# Reading a thioredoxin surface through a helical minibinder

## An isoleucine beside the active site

The most distinctive feature of this site is an exposed isoleucine just past the Cys-Gly-Gly-Cys motif of a bacterial thioredoxin, the redox protein whose paired cysteines do its chemistry. The binder is a 70-residue helical minibinder. All of this is in silico: the structures and the outcomes alike were computed, not measured.

Target, thioredoxin: MGNENSKTTQLSEANFREEVLQNPMPTLVEIGAEWCGGCEIMAPVLERLAVLFTDRVTFRKLDIDANEALAREYGVSELPFLLLFKNGRLVDHVVGVIPANELENRLKKMLEKPEFG

Starting binder: QNPYAEFDKFSKKERKEIAEIYADMGPFPEYIPDPSLSKEENIKGEAPAMILRAIEKFLPLRAARGGKNQ

This is the structural model for those sequences.
Amino acid sequence: MGNENSKTTQLSEANFREEVLQNPMPTLVEIGAEWCGGCEIMAPVLERLAVLFTDRVTFRKLDIDANEALAREYGVSELPFLLLFKNGRLVDHVVGVIPANELENRLKKMLEKPEFG
Amino acid sequence: QNPYAEFDKFSKKERKEIAEIYADMGPFPEYIPDPSLSKEENIKGEAPAMILRAIEKFLPLRAARGGKNQ
Repeated sequence: MGNENSKTTQLSEANFREEVLQNPMPTLVEIGAEWCGGCEIMAPVLERLAVLFTDRVTFRKLDIDANEALAREYGVSELPFLLLFKNGRLVDHVVGVIPANELENRLKKMLEKPEFG
Repeated sequence: QNPYAEFDKFSKKERKEIAEIYADMGPFPEYIPDPSLSKEENIKGEAPAMILRAIEKFLPLRAARGGKNQ
């Protein structure tokens, strides 16, 4: 019943290194679940931002029920949990539902040089 | 009361509509940041208020019958 029924590519422990850690493209990873109401709230936000940041930010999903150890490694405390990677390195994270404009601002900051350079 | 509990009361189709309204909301000026809290804490407090507002926007649309004004 998981995300496996919808479509093709989902992140997992098996492909996380290749799809995220070895990906030079800035990447947003949503850690979530089918039962997660906050994930439902954020879904249209993420879809619209994926369009807005086409070719600049890769958007990926990781199902926590299928990837508990990986989620634990990143300290997931509540869902949704968003990880922002730049050049394969974690540069920011978001805990829970966030206003759409604030997430857009964080993505813009990630695409700029680090705040100090 | 609890925005997430209120959200969960709606059908799957309705929850999608509410989430679309949430995604369309811009800055939420009705939320007054608490200067004693961090920026992150204020952002986390703003989201629940915005969810309730999205539900408030949705309810009149559900009450209205068909048409493009929904």

That isoleucine is the target's Ile41. Around it lie Pro44, Val45, Val97, Ile98 and Pro99, a largely nonpolar patch, while Glu40, Glu47, Arg48, Glu78 and Arg106 supply charge. In the starting model, the binder's first helix placed Tyr4 and Phe7 against Ile41. Its second helix added Ala19, Tyr22 and Ala23, and its third brought Ile43, Ala47, Met50 and Ile51. Each mutant below is compared with the template, meaning the best design so far.

## The second helix over Ile41 and Pro44

The first mutant combined alanine 19 to isoleucine with alanine 23 to tryptophan. In the template, Ala19 touched the target's Ile41 and Pro44, and Ala23 touched Pro44, Val45 and Arg48. The variant was predicted to behave as a compromised binder, by a plain margin, and the template stayed. Trp23 gained contacts with Met42, Pro99 and Ala100 and a hydrogen bond to the Ile41 backbone, but the whole pose shifted and the salt bridge from the binder's Glu20 to Arg48 disappeared. The added bulk was probably hard to seat without moving the helix.

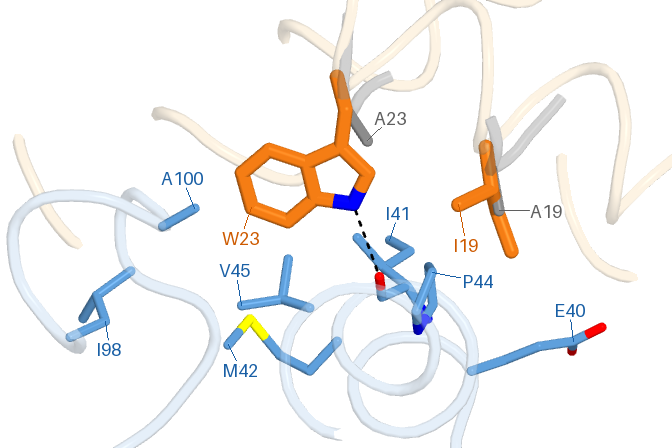
Alanine 23 to tryptophan and alanine 19 to isoleucine, with the old binder laid onto the new pose; old side chains are gray, new ones orange, and target residues, including Ile41, Pro44 and Val45, blue. The close-ups each come from a single predicted structure, whose polar contacts are dashed; some don't hold up in repeat predictions, and the text doesn't count them.

Alanine 23 to leucine came alone, at the same spot against Pro44, Val45 and Arg48. Predicted binding to the target after this mutation was greatly reduced, and the template was kept. Leu23 touched the same three residues as the alanine had, yet Glu20 again lost its salt bridge with Arg48. A larger nonpolar side chain beside that arginine may have disturbed the charge pairing.

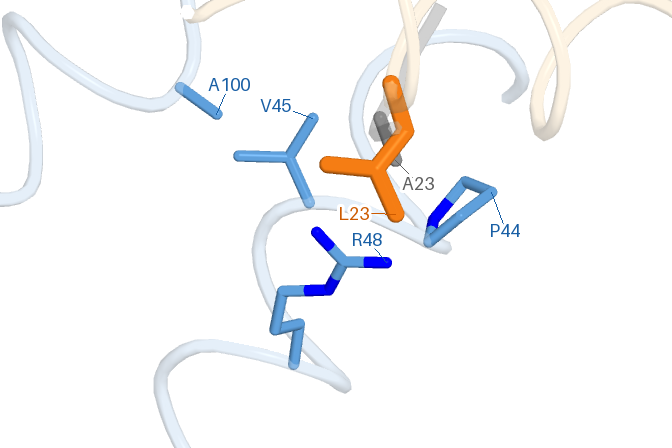
Close-up of alanine 23 to leucine with the target's Pro44, Val45, Arg48 and Ala100.

Another double mutant carried alanine 19 to serine and tyrosine 22 to phenylalanine. Tyr22 had packed on Ile41, Val45 and Val97, and its side chain had hydrogen-bonded to the backbone of Ile98. The binder with both mutations was predicted to match the template, which was retained. Phe22 kept the packing but, lacking a hydroxyl, lost the hydrogen bond; Ser19 kept its neighbors and gained a hydrogen bond to the Glu40 backbone. One polar contact may have offset the other, though the pair cannot show this.

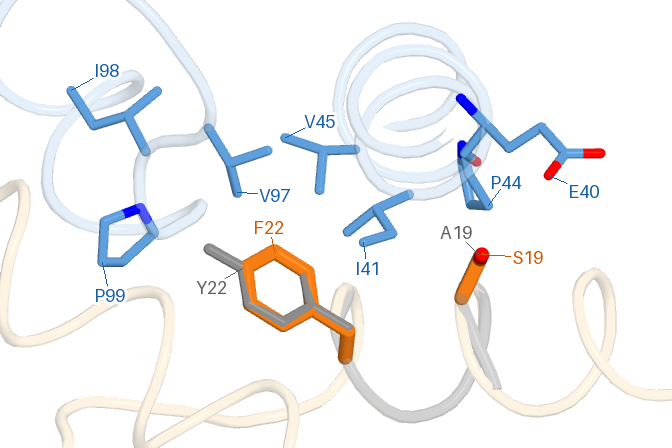
Close-up of tyrosine 22 to phenylalanine and alanine 19 to serine with target residues including Glu40, Ile41, Val45 and Ile98.

## The loop beside Asn101

Proline 27 to glycine changed the loop after the second helix, where the proline had only grazed the target's Asn101. Applied to the template, this mutation was predicted to favor binding, and the mutant became the new template. Gly27 itself still made only slight contact, with Pro99 and Asn101. The change was next door: the backbone of the binder's Gly26 now hydrogen-bonded to the backbones of Ala100 and Asn101 and to the Asn101 side chain. Glycine is more flexible than proline, which may have let the loop settle closer.

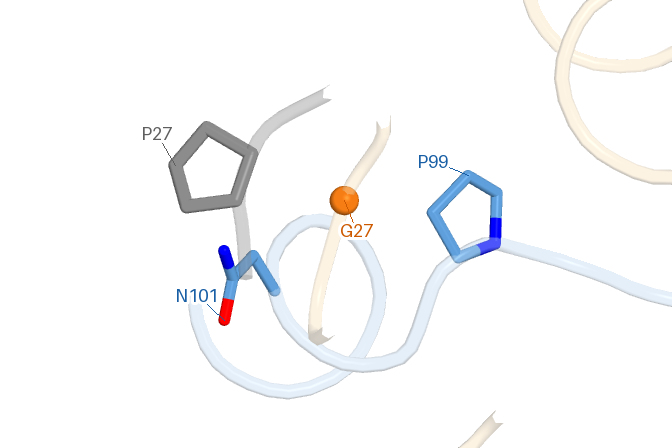
Close-up of proline 27 to glycine with the target's Pro99 and Asn101.

## Ile41 from the first and second helices

Alanine 19 to histidine returned to the contact with Ile41 and Pro44. Introduced into the template, it was predicted to produce a large loss in binding, and it was not kept. The model gave no reliable placement for the mutant, so there are no new contacts to read. A bigger, polar ring probably suits this nonpolar spot poorly.

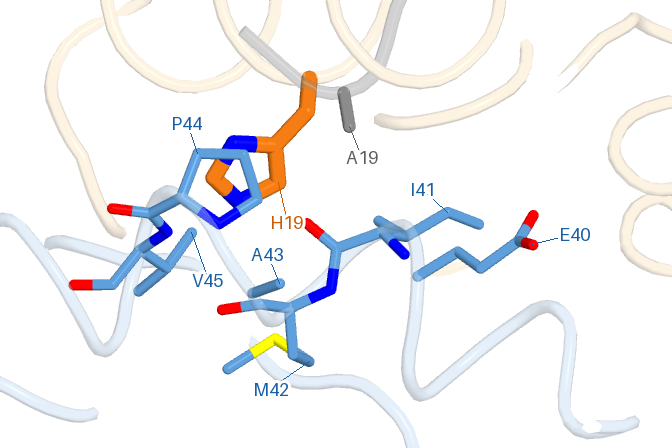
Alanine 19 to histidine, the variant laid onto the earlier design's pose, with target residues including Glu40, Ile41 and Pro44.

The next mutant joined phenylalanine 7 to isoleucine with isoleucine 51 to valine. Phe7 had lain against Gly37, Glu40 and Ile41, and Ile51 against Ile41. The variant was predicted to behave as a compromised binder, plainly so, and the template stood. Ile7 and Val51 each touched only Ile41, and the binder's Tyr4 lost its own contact there. Both replacements are smaller, so reduced nonpolar coverage is a likely reason, without saying which mattered more.

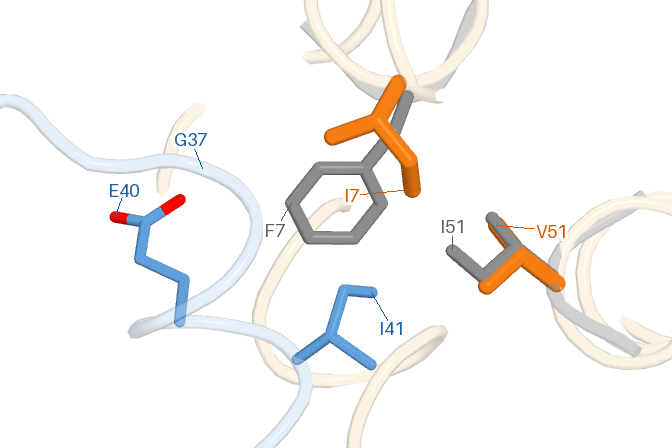
Close-up of phenylalanine 7 to isoleucine and isoleucine 51 to valine with the target's Gly37, Glu40 and Ile41.

Tyrosine 22 to isoleucine was then paired with glutamate 46 to methionine. Tyr22 still had its packing on Ile41, Val45 and Val97 and its bond to the Ile98 backbone, while Glu46 rested on Pro99. Binding to the target after these mutations was predicted to improve, and both were carried into the new template. Ile22 touched only Ile41, so position 22 had lost contacts. Met46 remained on Pro99, and a nonpolar side chain plausibly suits a proline better than a charged one, but the pair does not prove that this drove the gain.

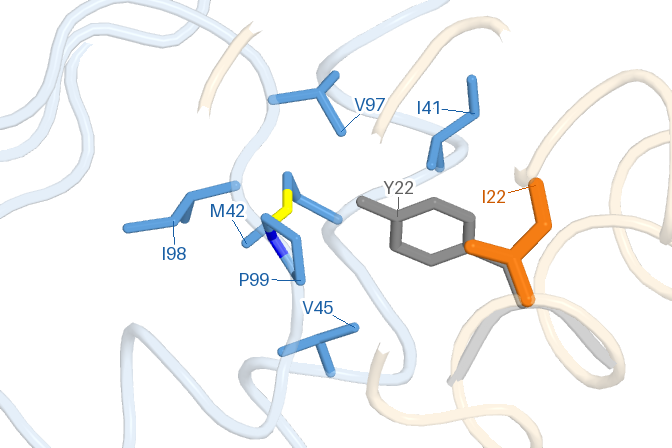
Close-up of tyrosine 22 to isoleucine with target residues including Ile41, Val45, Val97 and Ile98.

## The third helix near Arg106

Glutamate 40 to leucine altered a binder residue that had formed a salt bridge with the target's Arg106. The binder with this mutation was predicted to underperform the template by a wide margin, and the template was kept. No trustworthy pose emerged. Leucine carries no charge and cannot pair with an arginine, which is the simplest explanation.

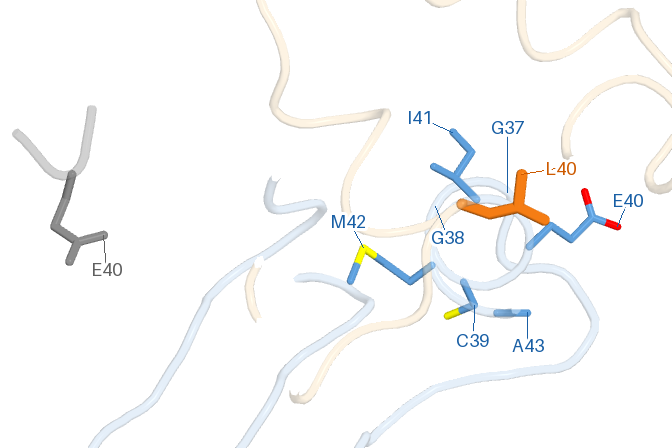
Glutamate 40 to leucine, the variant laid onto the earlier design's pose, with target residues including Gly37, Glu40 and Ile41.

Isoleucine 43 to tyrosine came with methionine 50 to glutamine. Ile43 had packed on Ile98 and Glu102, and Met50 on Pro99. Applied to the template, the pair was predicted to disfavor binding strongly, and neither mutation was retained. Tyr43 reached more of the target, adding Val94 and Pro99, and Gln50 stayed on Pro99, but the binder's Glu40 lost its salt bridge with Arg106. That lost charge pair may account for part of the drop.

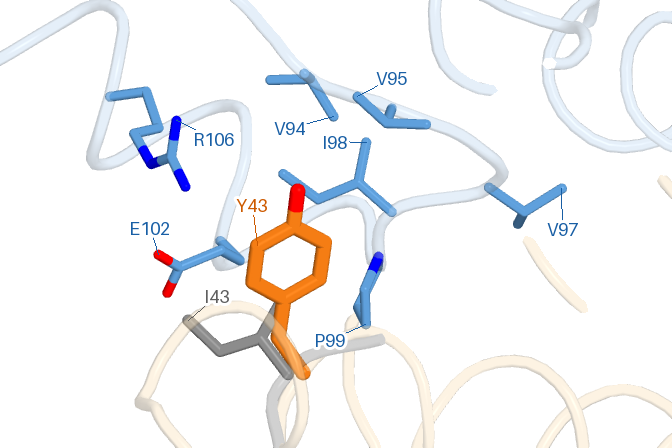
Close-up of isoleucine 43 to tyrosine with target residues including Ile98, Pro99, Glu102 and Arg106.

## Helix two and the loop together

Alanine 19 to methionine was combined with glycine 27 to glutamate. Ala19 sat on Ile41 and Pro44; Gly27 barely met Pro99 and Asn101. Introduced into the template, the two were predicted to produce a large loss in binding, and the template was unchanged. The pose could not be trusted, so the contacts explain nothing here. Both side chains are much larger than those they replaced, and crowding at either position is possible.

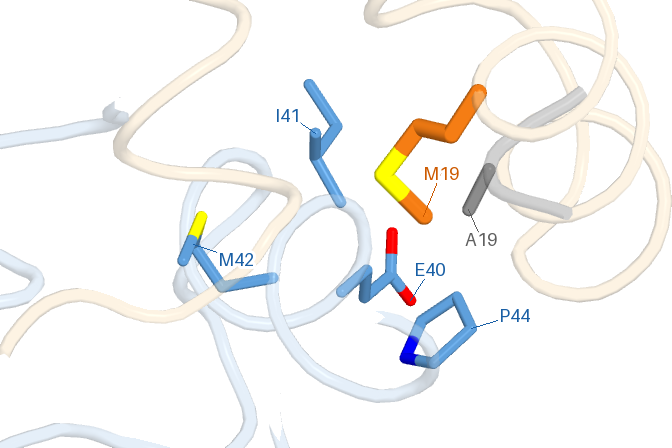
Alanine 19 to methionine, the variant laid onto the earlier design's pose, with the target's Glu40, Ile41, Met42 and Pro44.

Phenylalanine 7 to isoleucine appeared again, this time with aspartate 24 to arginine. Phe7 covered Gly37, Glu40 and Ile41, and Asp24 formed a salt bridge with the target's Arg48. The variant was predicted to behave as a badly compromised binder, so the template stayed. Ile7 kept only Ile41, and Arg24 held no steady contact. Glu20 also lost its salt bridge with Arg48, and Ala23 its packing there. Arginine facing arginine is repulsive, a likely contributor alongside the smaller side chain at position 7.

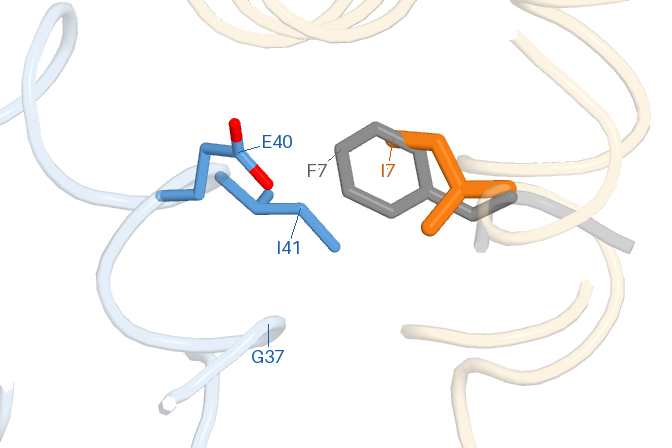
Close-up of phenylalanine 7 to isoleucine with the target's Gly37, Glu40 and Ile41.

Glycine 26 to alanine was joined to alanine 47 to lysine. Gly26 held the backbone hydrogen bonds to Ala100 and Asn101, and Ala47 packed on Val97. Binding to the target after these mutations was predicted to fall sharply, and neither was kept. With no dependable pose, the contacts cannot separate the two. A charged lysine against a valine is an unfavorable match, and that may be part of it.

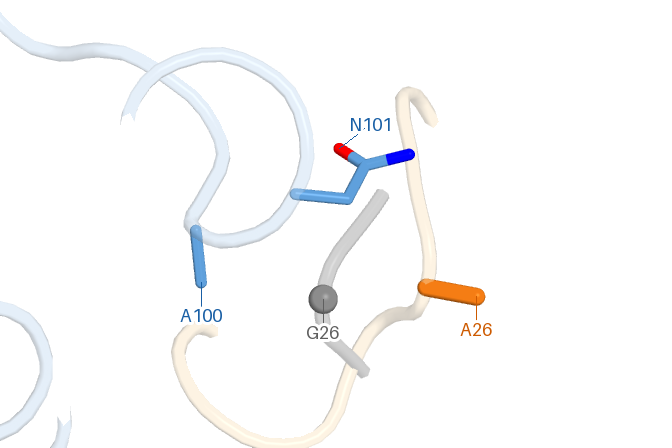
Close-up of glycine 26 to alanine with the target's Ala100 and Asn101.

## Tyr22 and the Ile98 backbone

Isoleucine 22 to tyrosine put the original residue back, together with proline 48 to glutamate. Ile22 had touched only Ile41, and Pro48 had no steady contact. The binder with both mutations was predicted to outbind the template, and both went into the new one. Tyr22 packed on Ile41 and Val45 and regained its side-chain hydrogen bond to the Ile98 backbone, while Ala47 added contacts with Ile98 and Pro99. Glu48 came near the target's Glu78, a like charge that should not help. The recovered tyrosine contacts are therefore the likelier source, though the pair leaves this open.

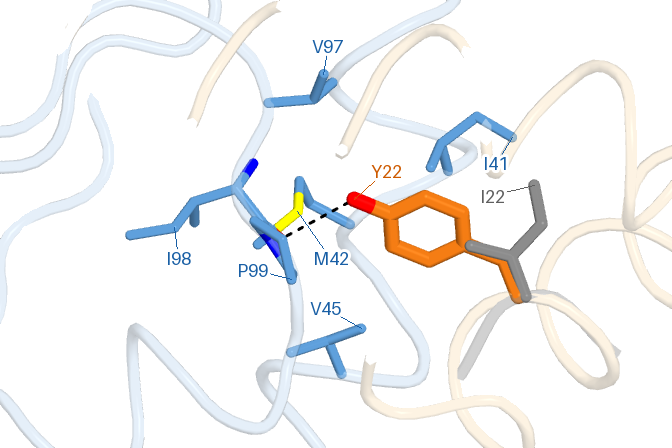
Close-up of isoleucine 22 to tyrosine with target residues including Ile41, Val45, Val97 and Ile98.

Alanine 19 to valine enlarged the side chain on Ile41 and Pro44 modestly. Applied to the template, it was predicted to be binding-neutral, and the template was kept. Val19 touched the same two residues. Around it, Tyr4 exchanged Gly38 for Ile41 and Phe7 lost Gly37, small changes that may have balanced out.

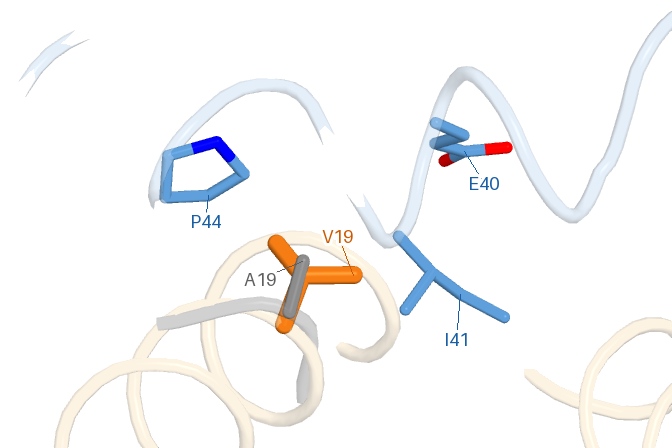
Close-up of alanine 19 to valine with the target's Glu40, Ile41 and Pro44.

Alanine 23 to phenylalanine was paired with alanine 47 to tryptophan. Ala23 lay on Pro44, Val45 and Arg48, and Ala47 on Val97, Ile98 and Pro99. Introduced into the template, the pair was predicted to produce a large loss in binding, and it was dropped. The mutant had no reliable pose. Two small residues had become large aromatic ones, so crowding is a reasonable guess, at one site or both.

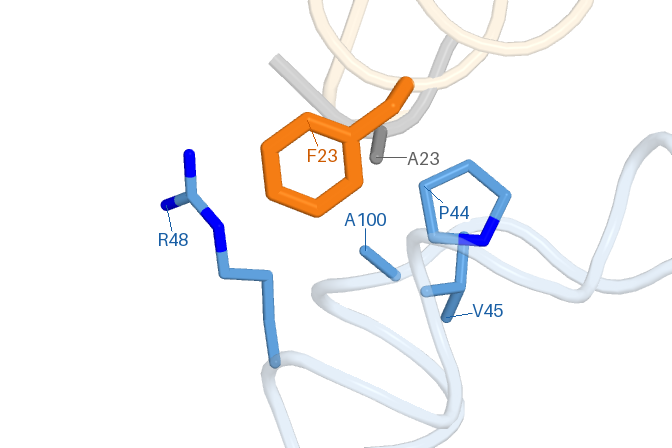
Close-up of alanine 23 to phenylalanine with the target's Pro44, Val45, Arg48 and Ala100.

## The charges around Arg48 and Arg106

Glutamate 20 to aspartate came with lysine 39 to phenylalanine. Glu20 packed on Pro44 and paired with Arg48, though it also sat near the like-charged Glu47; Lys39 held nothing steadily. The variant was predicted to behave as a binder equivalent to the template, which remained in place. Asp20 kept the salt bridge but lost the Pro44 packing and the proximity to Glu47. Phe39 only skimmed Glu102 and Arg106. Keeping the negative charge at position 20 probably mattered most.

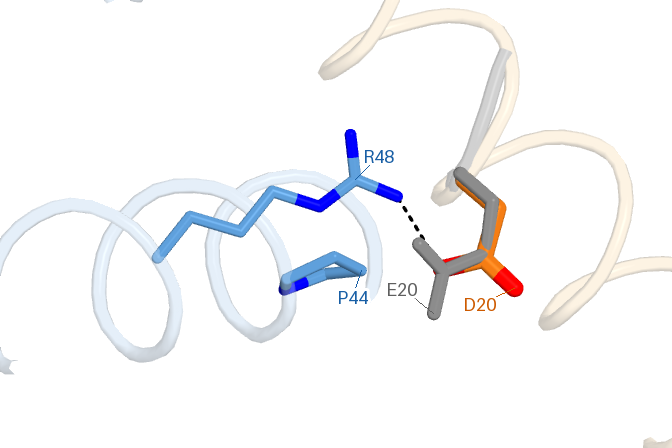
Close-up of glutamate 20 to aspartate with the target's Pro44 and Arg48.

Alanine 23 to glutamate was combined with glutamate 40 to aspartate. Ala23 touched Pro44, Val45 and Arg48, and Glu40 paired with Arg106. Binding to the target after these mutations was predicted to be essentially unchanged, and the template was retained. Glu23 kept all its neighbors and formed its own salt bridge with Arg48, while Glu20 and Asp24 lost theirs. Asp40 still paired with Arg106. One acid seems to have stood in for others around Arg48.

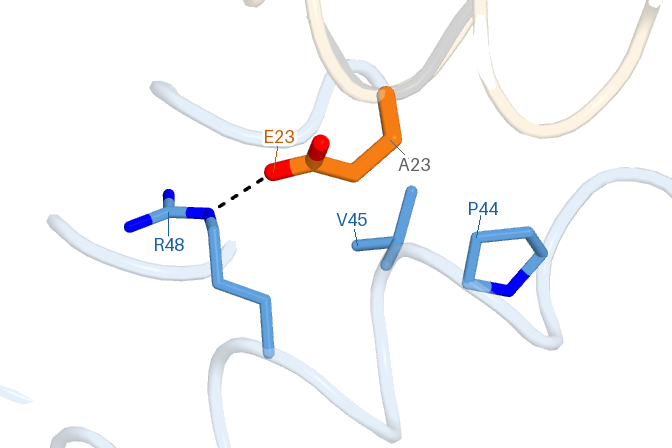
Close-up of alanine 23 to glutamate with the target's Pro44, Val45 and Arg48.

## Larger rings at Ile41 and Ile98

Alanine 19 to tryptophan was joined to glycine 27 to arginine. Ala19 had its usual place on Ile41 and Pro44, and Gly27 grazed Pro99 and Asn101. The binder with both was predicted to underperform the template, plainly but not drastically, and the template stayed. Trp19 added packing and a hydrogen bond to Glu40, and Arg27 packed on Asn101, but Gly26 lost its backbone hydrogen bond to the Asn101 side chain. That loss is one plausible cost of the bulkier residues.

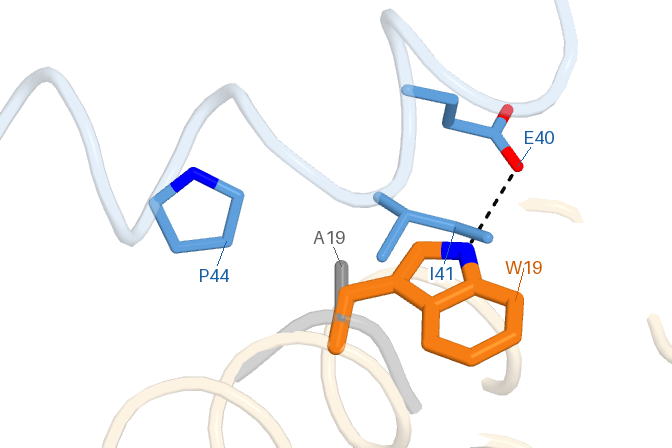
Close-up of alanine 19 to tryptophan with the target's Glu40, Ile41 and Pro44.

Isoleucine 43 to phenylalanine changed the contact with Ile98 and Glu102. Applied to the template, it was predicted to be binding-neutral, and the template was kept. Phe43 touched Pro99 and Glu102 instead, trading one nonpolar neighbor for another, which fits the lack of change.

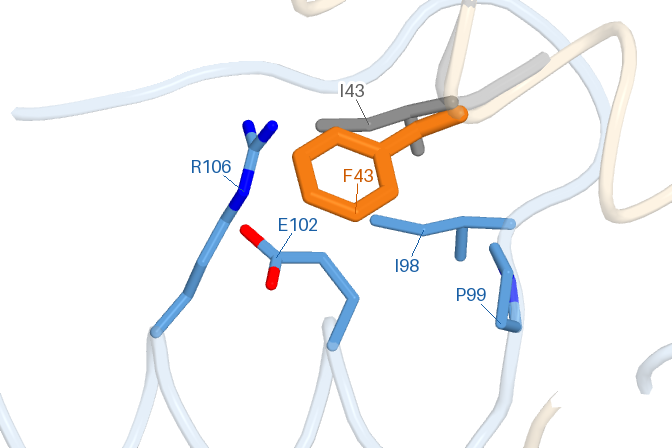
Close-up of isoleucine 43 to phenylalanine with the target's Ile98, Pro99, Glu102 and Arg106.

The best design overall was the mutant that restored Tyr22 and introduced Glu48. It differs from the starting binder by Gly27, Met46 and Glu48, and it was predicted to bind far better than that start.

Final binder: QNPYAEFDKFSKKERKEIAEIYADMGGFPEYIPDPSLSKEENIKGMAEAMILRAIEKFLPLRAARGGKNQ

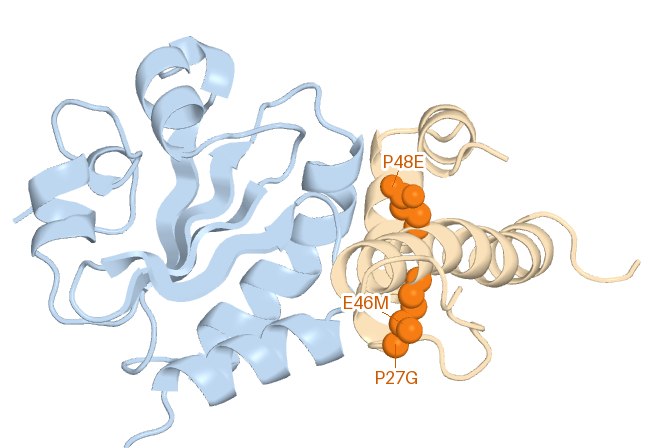
The whole final complex, with the target in pale blue, the binder in pale orange, and the side chains that differ from the start as orange spheres.

## What this target wants from a binder

The predictions favor a nonpolar core over Ile41, with small residues where the second helix comes close. At position 19, alanine and valine were equivalent and serine was tolerated in a pair. Histidine alone was strongly unfavorable, and isoleucine, methionine and tryptophan all appeared in weaker pairs. Phenylalanine is favored at position 7, since isoleucine sat in a weaker mutant both times, though never alone.

Position 23, beside Arg48, favors alanine. Leucine alone cost a great deal, and tryptophan and phenylalanine did poorly in pairs, whereas glutamate was tolerated. Acids suit this neighborhood: glutamate or aspartate at position 20, and aspartate at position 24, where arginine came with a large loss. Position 40 needs an acid for Arg106; aspartate passed in a pair, but leucine failed clearly.

At position 22, tyrosine offers both packing and a hydrogen bond to the Ile98 backbone, but phenylalanine and isoleucine also appeared in mutants that held up, so it is a preference and not a requirement. Position 43 accepts isoleucine or phenylalanine; tyrosine was seen only in a poor pair with Gln50.

In the loop, glycine at position 27 is clearly favored over proline, and keeping Gly26 is prudent because its backbone meets Ala100 and Asn101. Methionine at position 46 is a sensible partner for Pro99, and alanine at position 47 is the safer choice over lysine or tryptophan, but neither was isolated. The benefit of Glu48 is likewise unproven, given its closeness to Glu78. Above all, the predictions warn against bulk that displaces the second helix and against changes that break the charge pairs with Arg48 and Arg106.